# Fitting a minibinder to an Apea-like HEPN domain

A surface that mixes oily side chains with charged ones poses a chemical problem. Covering nonpolar groups releases ordered water, which favors association, but covering a charge strips away water that the binder must somehow replace. The Apea-like HEPN domain-containing protein from Azospirillum presented such a surface: a mostly helical site where methionines, leucines and a phenylalanine lay among acidic and basic residues.

The target sequence, which may be one domain of the protein: MKMYCAIGMIAVSWAQLEDMVSLCISRLLGTDHTEFLPIASNMQIKARFDALKAIAGLRLPADEAKALIARCDEALELGRERNKILHGSWIQGETDDVAIRLNYRAHGRISTDAPVISAREIAETSDRITMLTEGFAQTLQRLGLFDPKNPMRSPARDPGRTPEPPLAPLAPLD

The starting binder, with 74 residues arranged in strands, loops and a helix: MRRLLAFFVVFPFFFFPDGRPVISVTITVVYLEDDGSITVETHDFPDFSDPDTRREFERFRREMLEELLDEFDS

Predicted structure:
């Protein structure tokens, strides 16, 4: 029970991180997020992170860009860990709280180094993913992209004012 | 005594009728009751740009994680 709950937590947290990364891209470009979604759905998550890092370097001050790039790199590291968790072969360990993951390599051989991983470790990984999603949301907040006092419907274009992203996407209609 | 099974943090992106996009966060908590039934509770953090809402979210998330890890270590 506990192991499947922890795996479910990491699946949900990762999906939210992917969605937040796509939002960051569209907000920094000033595109309509709904119009960006078809583009994002055709990009592997690694390509989305690479695009976000490039856009950060072009649009943000050096210190903000460095922080965002570092967060993207941490997210990519957690993505590799998530892939091992979700795509590994699991054998129940001596308790319901522990499973053995068989790790397969693309080199045409099977690794016999199968670590014992606990539901605790998986839940902690899920929490790290959630904290990264929060960090990306805080970046959008600092850029003024969803400040309640200055809503981010369609901000006026102001390229000479601050290192803000381009105009926000069009507001959705009924 | 009910047991915490999992919690799920969801960052739904909402557009309000006035066109303001807001990042809203929910935490859904799943318990196993002593009688074997499942209880699901939802906790809303409706404006993630509000610092007080973010602080309350961080405290709640940390408490849920600590409780879950204690349950897993039992």
């Amino acid at each position: 029970m506990k192991m499947y709950c922890a795996i479910g937590m990491i699946a949900v947290s990762w999906a939210q991180l992917e969605d937040m990364v796509s939002l960051c891209i569209s907000r920094l470009l000033g595109t309509d997020h709904t119009e960006f979604l078809p583009i994002a759905s055709n990009m592997q998550i690694k390509a989305r992170f690479d695009a976000l890092k490039a856009i950060a370097g072009l649009r943000l001050p050096a210190d903000e860009a460095k922080a965002l790039i570092a967060r993207c790199d941490e997210a990519l590291e957690l993505g590799r860990e998530r892939n091992k968790i979700l795509h590994g072969s699991w054998i129940q360990g001596e308790t319901d709280d522990v499973a053995i993951r068989l790790n397969y390599r693309a080199h045409g051989r099977i690794s016999t180094d199968a670590p014992v991983i606990s539901a605790r470790e998986i839940a902690e990984t899920s929490d790290r993913i959630t904290m990264l999603t929060e960090g990306f949301a805080q970046t959008l907040q600092r850029l003024g992209l969803f400040d309640p006092k200055n809503p981010m419907r369609s901000p006026a274009r102001d390229p000479g004012r601050t290192p803000e992203p381009p105009l926000a996407p069009l507001a959705p209609l009924d | 005594m009910r047991r915490l099974l999992a919690f799920f943090v969801v960052f739904p992106f909402f557009f309000f009728p006035d066109g303001r996009p807001v990042i809203s966060v929910t935490i859904t908590v799943v318990y196993l009751e002593d009688d074997g039934s499942i209880t699901v509770e939802t906790h809303d953090f409706p404006d993630f740009s509000d610092p007080d809402t973010r602080r309350e979210f961080e405290r709640f998330r940390r408490e849920m994680l600590e409780e879950l890890l204690d349950e897993f270590d039992s």

Every structure and outcome here was computed by a predictive model, and none was tested experimentally. Each mutant was made from the running best and compared with it, and all mutations were in the binder.

## The binder's helix and first strand

The first mutant, p.Leu65Arg, had a large negative predicted effect. Leu65, in the binder's helix, had rested against the target's Asp127. Arginine might seem a natural partner for an aspartate, but the model could not place this mutant on the target with confidence, so there were no new contacts to interpret. The starting design remained the running best.

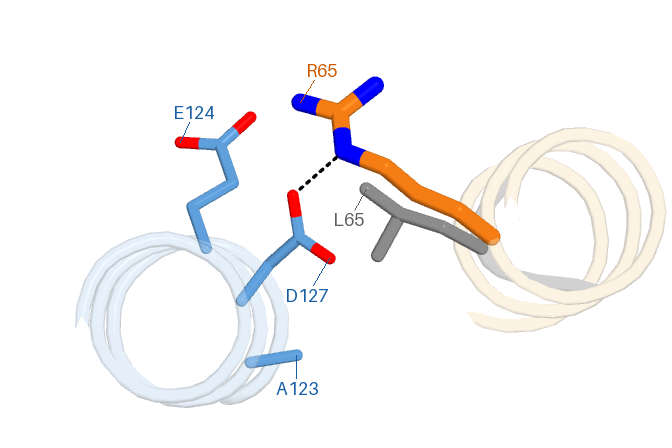
The p.Leu65Arg site beside the target's Ala123, Glu124 and Asp127, with the old side chain gray, the new one orange and target residues blue, as in all close-ups. Here and below, any dashes link polar atoms that lie close in one sampled model; the text follows the consensus of the predictions, so the two can differ.

With p.Ala6Met, the predicted effect was neutral. Ala6, on the first strand, touched the target's Met9, and the longer methionine reached Cys5 as well. There was evidently room for a larger side chain, but the extra contact brought no advantage and alanine was retained.

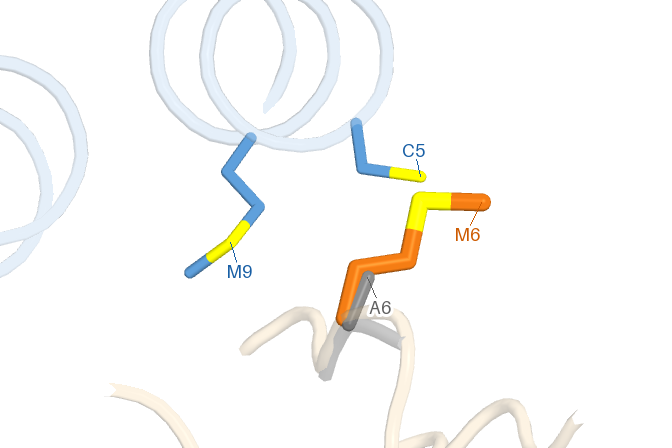
The p.Ala6Met site with the target's Cys5 and Met9.

The combination p.Arg3Gln + p.Phe15Leu + p.Leu65Thr + p.Leu69Gln had a strongly negative predicted effect. In the binder, Arg3 had sat near the similarly charged Lys2 of the target, and Phe15 had lacked a consistent partner. Leu65 and Leu69 had lain against the target's Asp127 and its Arg120 and Glu124, respectively. The mutant had no reliable placement and was discarded. Making both helix leucines polar was a plausible cause, but the four mutations could not be judged separately.

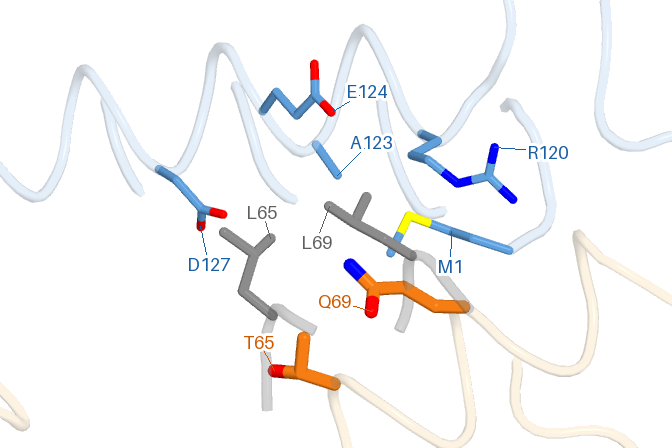
The p.Leu69Gln and p.Leu65Thr sites with the target's Met1, Arg120, Ala123, Glu124 and Asp127.

For p.Arg61Glu, the predicted effect was negative and large. The binder's Arg61 had extended from the helix to form a salt bridge with the target's Asp127 while lying against Met131. With glutamate, the arrangement of the complex became uncertain. Reversing the charge probably replaced attraction with repulsion between two carboxylates, and arginine stayed.

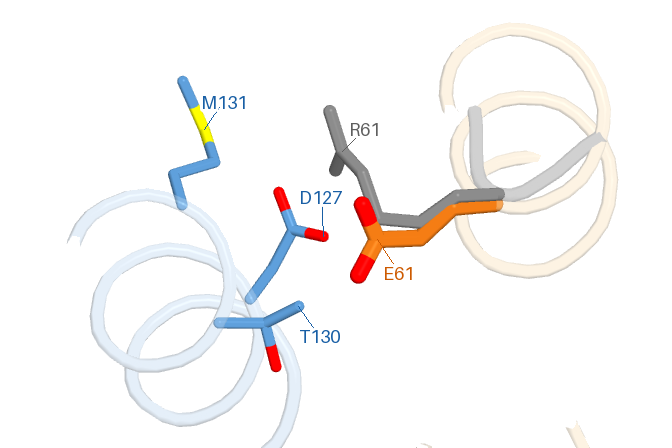
The p.Arg61Glu mutant overlaid on the earlier design's pose, with the target's Asp127, Thr130 and Met131.

The mutant p.Leu65Asn also produced a large negative predicted effect. Asparagine still touched the target's Asp127, but the binder shifted, and its Phe13 met the target's Phe146. Asparagine is roughly leucine's size and far more polar, so the nonpolar character of leucine may have helped seat the helix. The running best was unchanged.

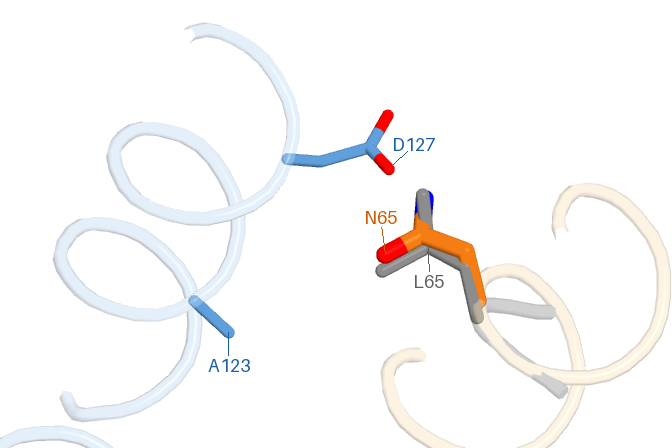
The p.Leu65Asn site with the target's Ala123 and Asp127.

## The target's acidic side chains

The predicted effect of p.Phe48Tyr was positive, and this mutant became the running best. Phe48, in a binder loop, had leaned on the target's Glu134 and Ala137. Tyrosine kept the Ala137 contact and formed a hydrogen bond with Glu134. Its hydroxyl presumably gave the carboxylate a partner while preserving the fit of the aromatic ring.

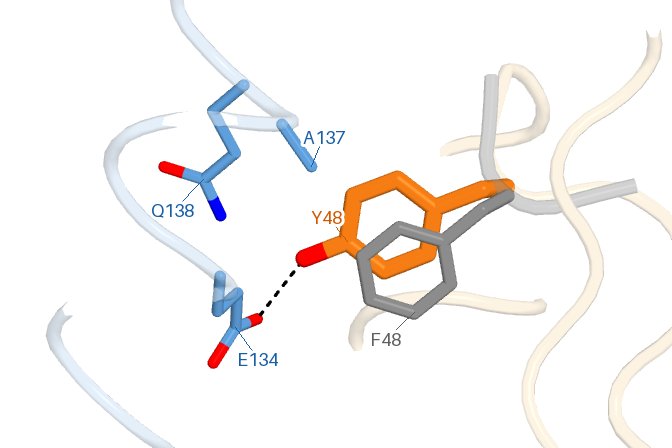
The p.Phe48Tyr site with the target's Glu134, Ala137 and Gln138.

Tried on this new background, p.Leu65Arg again had a strongly negative predicted effect. Where leucine had met the target's Asp127, arginine left the model unable to settle on a trustworthy complex. Together with the asparagine result, this suggested that the position needed a nonpolar side chain despite its acidic neighbor. Leucine was kept.

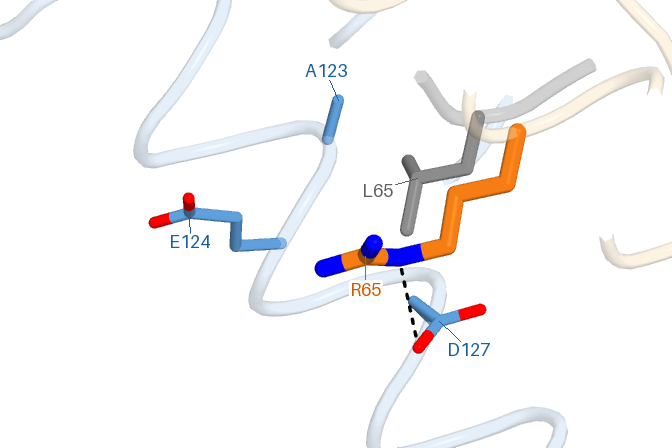
The p.Leu65Arg site in the Tyr48 background, with the target's Ala123, Glu124 and Asp127.

Next came p.Glu58Arg, whose predicted effect was positive. Glu58, on the binder's helix, had placed a negative charge close to the target's Glu134. Arginine lay along that glutamate and formed a salt bridge with it, probably turning a repulsion into an attraction. The binder's second strand also gained contacts: Phe13 with the target's Asp19, and Phe15 with Leu23 and His33. Arg58 joined Tyr48 in the running best.

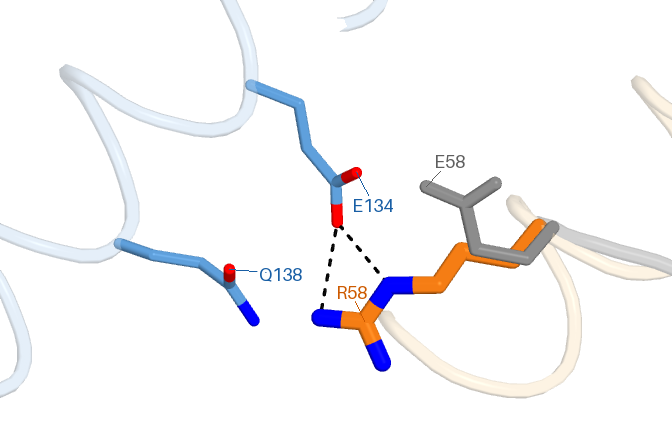
The p.Glu58Arg site with the target's Glu134 and Gln138.

## The strands and the end of the helix

A negative predicted effect followed p.Phe8Leu. On the first strand, Phe8 had covered the target's Gly8, Met9 and Val12, whereas leucine reached only the latter two. Glycine has no side chain and can leave a shallow hollow, which the flat ring may have filled better. Other contacts rearranged too: the binder's Phe13 traded His33 for Met20 and Phe146, while Val10 lost Gln16 and Phe15 lost Leu23. Phe8 was retained.

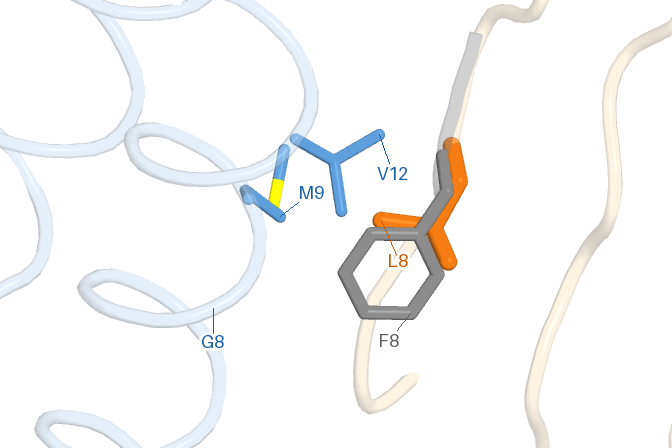
The p.Phe8Leu site with the target's Gly8, Met9 and Val12.

For p.Phe13Gln + p.Phe57Met + p.Leu69Lys + p.Glu71Tyr, the predicted effect was negative. The binder's Phe13 had touched the target's Asp19, Leu23 and His33, but glutamine found no lasting partner. On the helix, Met57 preserved the contact with Glu134, and Tyr71 kept a backbone hydrogen bond to Lys2 while also resting against it. Lys69 gained a salt bridge to Glu124 but brought its positive charge near Arg120.

Elsewhere, the binder's Phe15, Phe16 and Gly19 lost contacts with Leu23, Pro148 and Arg27, respectively. Loosening of this region may have outweighed the gains along the helix, although no mutation was isolated. None was carried forward.

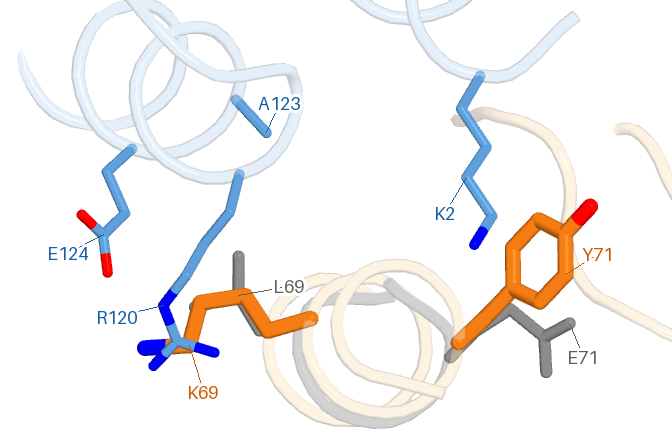
The p.Leu69Lys and p.Glu71Tyr sites with the target's Lys2, Arg120, Ala123 and Glu124.

The mutant p.Val10Phe + p.Pro21Leu + p.Glu66Asp + p.Phe72Leu gave a positive predicted effect and became the running best. On the first strand, Phe10 kept valine's contact with the target's Gln16 and extended to Val12. On the third, Leu21 met the same target residues as proline had: Leu23, Arg27 and Phe146. In the helix, Leu72 inherited the contacts with Lys2, Ala119 and Arg120, and position 66 had no regular partner before or after. The binder's Phe16 and Arg20 lost, respectively, a contact and a hydrogen bond with the target's Pro148.

Broader nonpolar coverage by Phe10 could have helped, as could replacing a proline within a strand. All four mutations were kept, but none could be credited individually.

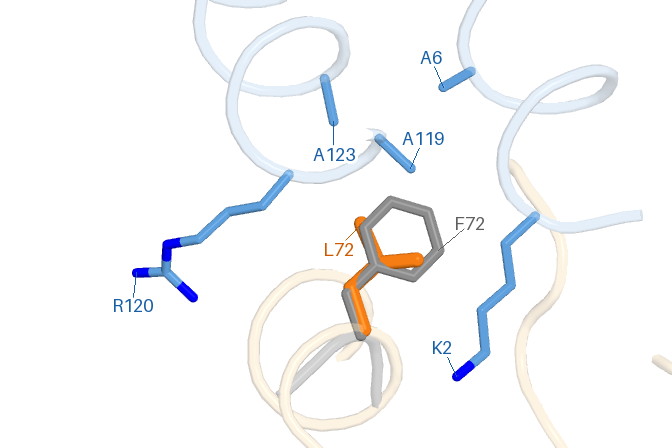
The p.Phe72Leu site with the target's Lys2, Ala6, Ala119, Arg120 and Ala123.

## The binder's loops and helix face

The mutation p.Asp18Asn made no appreciable predicted difference. Asp18, in a binder loop, had no persistent target contact, and asparagine only grazed the target's Pro148. The binder's Phe13 also lost its contact with Asp19. The charge at this peripheral position seemed to matter little, and aspartate stayed.

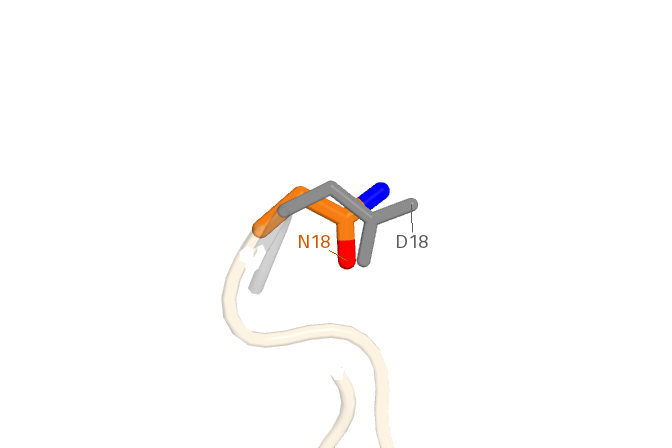
The p.Asp18Asn site, with no target residue near enough to be drawn.

The predicted effect of p.Ser49Asn was likewise neutral. Ser49, in the loop beside Tyr48, had brushed the target's Gln141 and Phe146, and asparagine settled more firmly against Phe146. A polar amide probably had little to gain from that nonpolar ring. The mutation was not adopted.

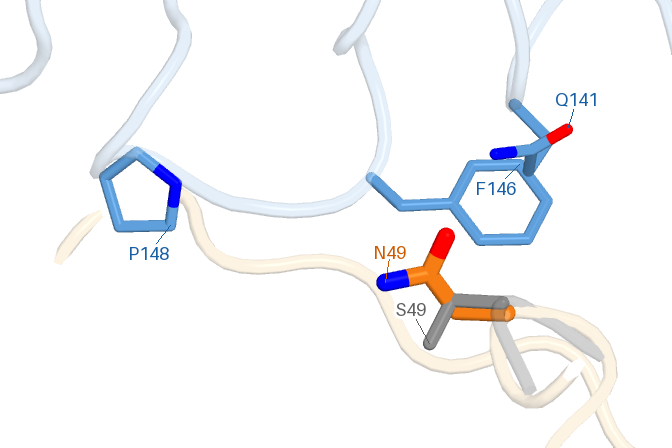
The p.Ser49Asn site with the target's Gln141, Phe146 and Pro148.

With p.Arg3Gln + p.Leu5Ser + p.Leu65Asn + p.Asp73Asn, the predicted effect was strongly negative. The binder's Arg3 had been near the target's Lys2, and Leu5 had skimmed Met1 and Cys5. Leu65 had contacted Asp127, and Asp73 had formed a salt bridge with Arg120. No dependable complex emerged, and the mutant was set aside. Since p.Leu65Asn had been very unfavorable alone, it might have been enough to explain this result, leaving the cost of neutralizing Asp73 unknown.

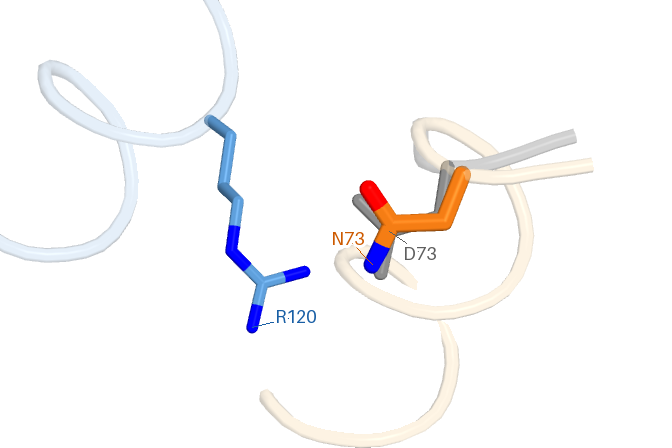
The p.Asp73Asn site, with the mutant overlaid on the earlier design's pose beside the target's Arg120.

The mutant p.Arg61Asn had an essentially neutral predicted effect. Arginine's salt bridge with the target's Asp127 and its contact with Met131 gave way to a hydrogen bond from asparagine to Asp127. Read alongside p.Arg61Glu, which was made on an earlier background, this suggested that a neutral hydrogen-bond donor could serve here while a negative charge could not. The running best kept Arg61.

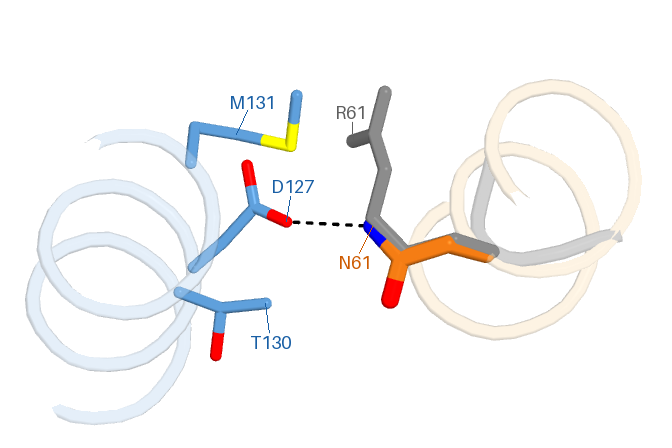
The p.Arg61Asn site with the target's Asp127, Thr130 and Met131.

## The second and third strands

For p.Arg20Tyr, the predicted effect was negligible. The binder's Arg20, on the third strand, had rested against the target's Pro148, while tyrosine lay against Phe146 and Asp147 instead. The binder's Phe8 also lost touch with Gly8. One set of contacts apparently substituted for another, and arginine was retained.

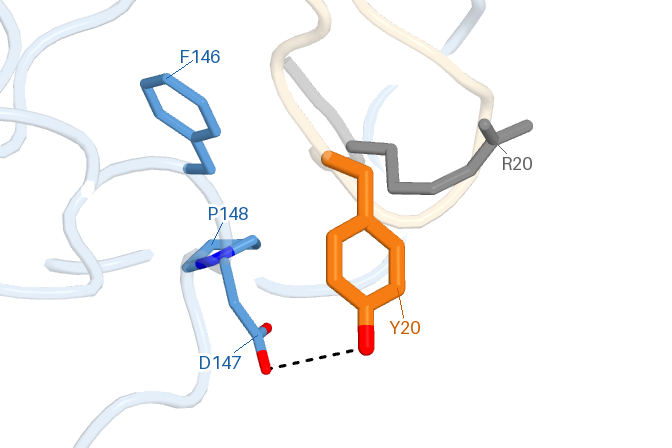
The p.Arg20Tyr site with the target's Phe146, Asp147 and Pro148.

The predicted effect of p.Ile23Arg was negative. Ile23, also on the third strand, had nestled among the target's Met20, Leu23 and Phe146, but arginine made no sustained contact. This oily cluster probably offered nothing to compensate for removing water from a charge. The neighboring binder residues Arg20 and Leu21 lost contacts as well, and a new hydrogen bond from Tyr48 to the target's Gln138 did not offset the losses. Isoleucine stayed.

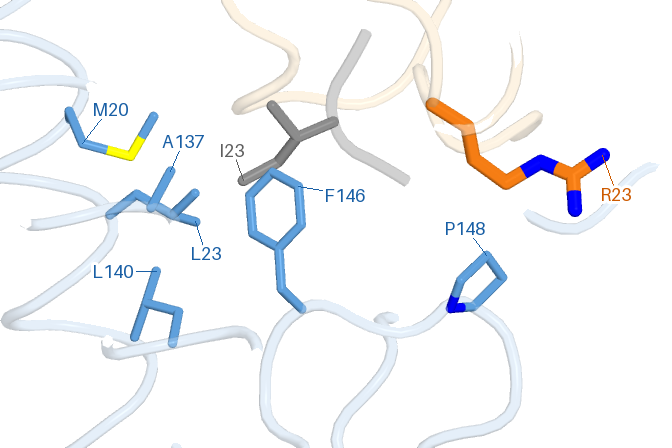
The p.Ile23Arg site with the target's Met20, Leu23, Ala137, Leu140, Phe146 and Pro148.

The mutation p.Phe15His yielded a negative predicted effect. On the second strand, Phe15 had spanned the target's Leu23, Arg27 and His33. Histidine lost Leu23 and only skimmed the other two, while the binder's Phe13 lost Asp19. The smaller, more polar ring probably covered this patch less well, and it was not kept.

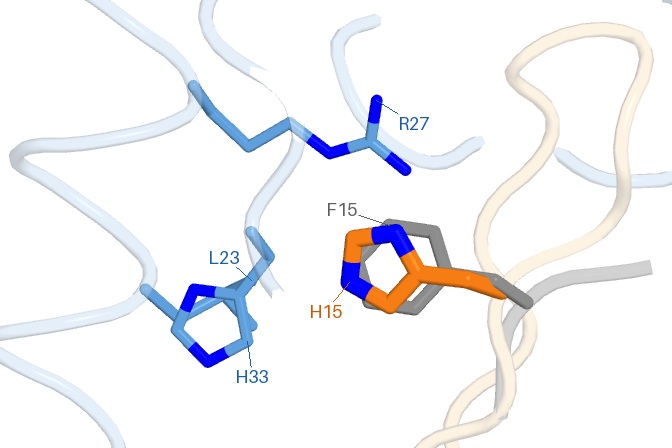
The p.Phe15His site with the target's Leu23, Arg27 and His33.

## The assembled complex

The best design overall carried p.Val10Phe + p.Pro21Leu + p.Phe48Tyr + p.Glu58Arg + p.Glu66Asp + p.Phe72Leu. Relative to the start, the predicted effect was large and positive, and the interface was modelled with confidence.

Its sequence: MRRLLAFFVFFPFFFFPDGRLVISVTITVVYLEDDGSITVETHDFPDYSDPDTRREFRRFRREMLDELLDELDS

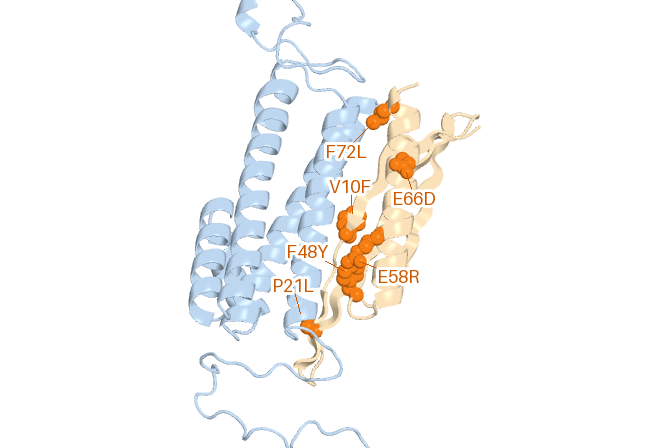
The whole final complex, with the target pale blue, the binder pale orange and side chains that differ from the start shown as orange spheres.

## What this target wants from a binder

The predictions favored nonpolar strands over the target's oily patches. The binder's Phe8 covered the target's Gly8, Met9 and Val12, Phe15 covered Leu23, Arg27 and His33, and Ile23 fitted among Met20, Leu23 and Phe146. Phe10, Phe11, Phe13 and Leu21 extended this surface, although their individual contributions were not isolated.

Opposite the target's acidic residues, the predictions favored hydrogen-bond donors and positive charges at particular positions: Tyr48 and Arg58 facing Glu134, and arginine or asparagine at position 61 facing Asp127. Position 65 favored leucine even though it also touched Asp127. The binder's Leu69, Leu72 and Asp73 completed the helix contacts around the target's Arg120, but were never varied alone.

The predictions argued against acidic side chains at binder positions 58 and 61, polar or charged ones at 65, a charge at 23, and smaller replacements for the rings at 8 and 15. The changes tried at positions 6, 18, 20 and 49 altered contacts without any predicted benefit.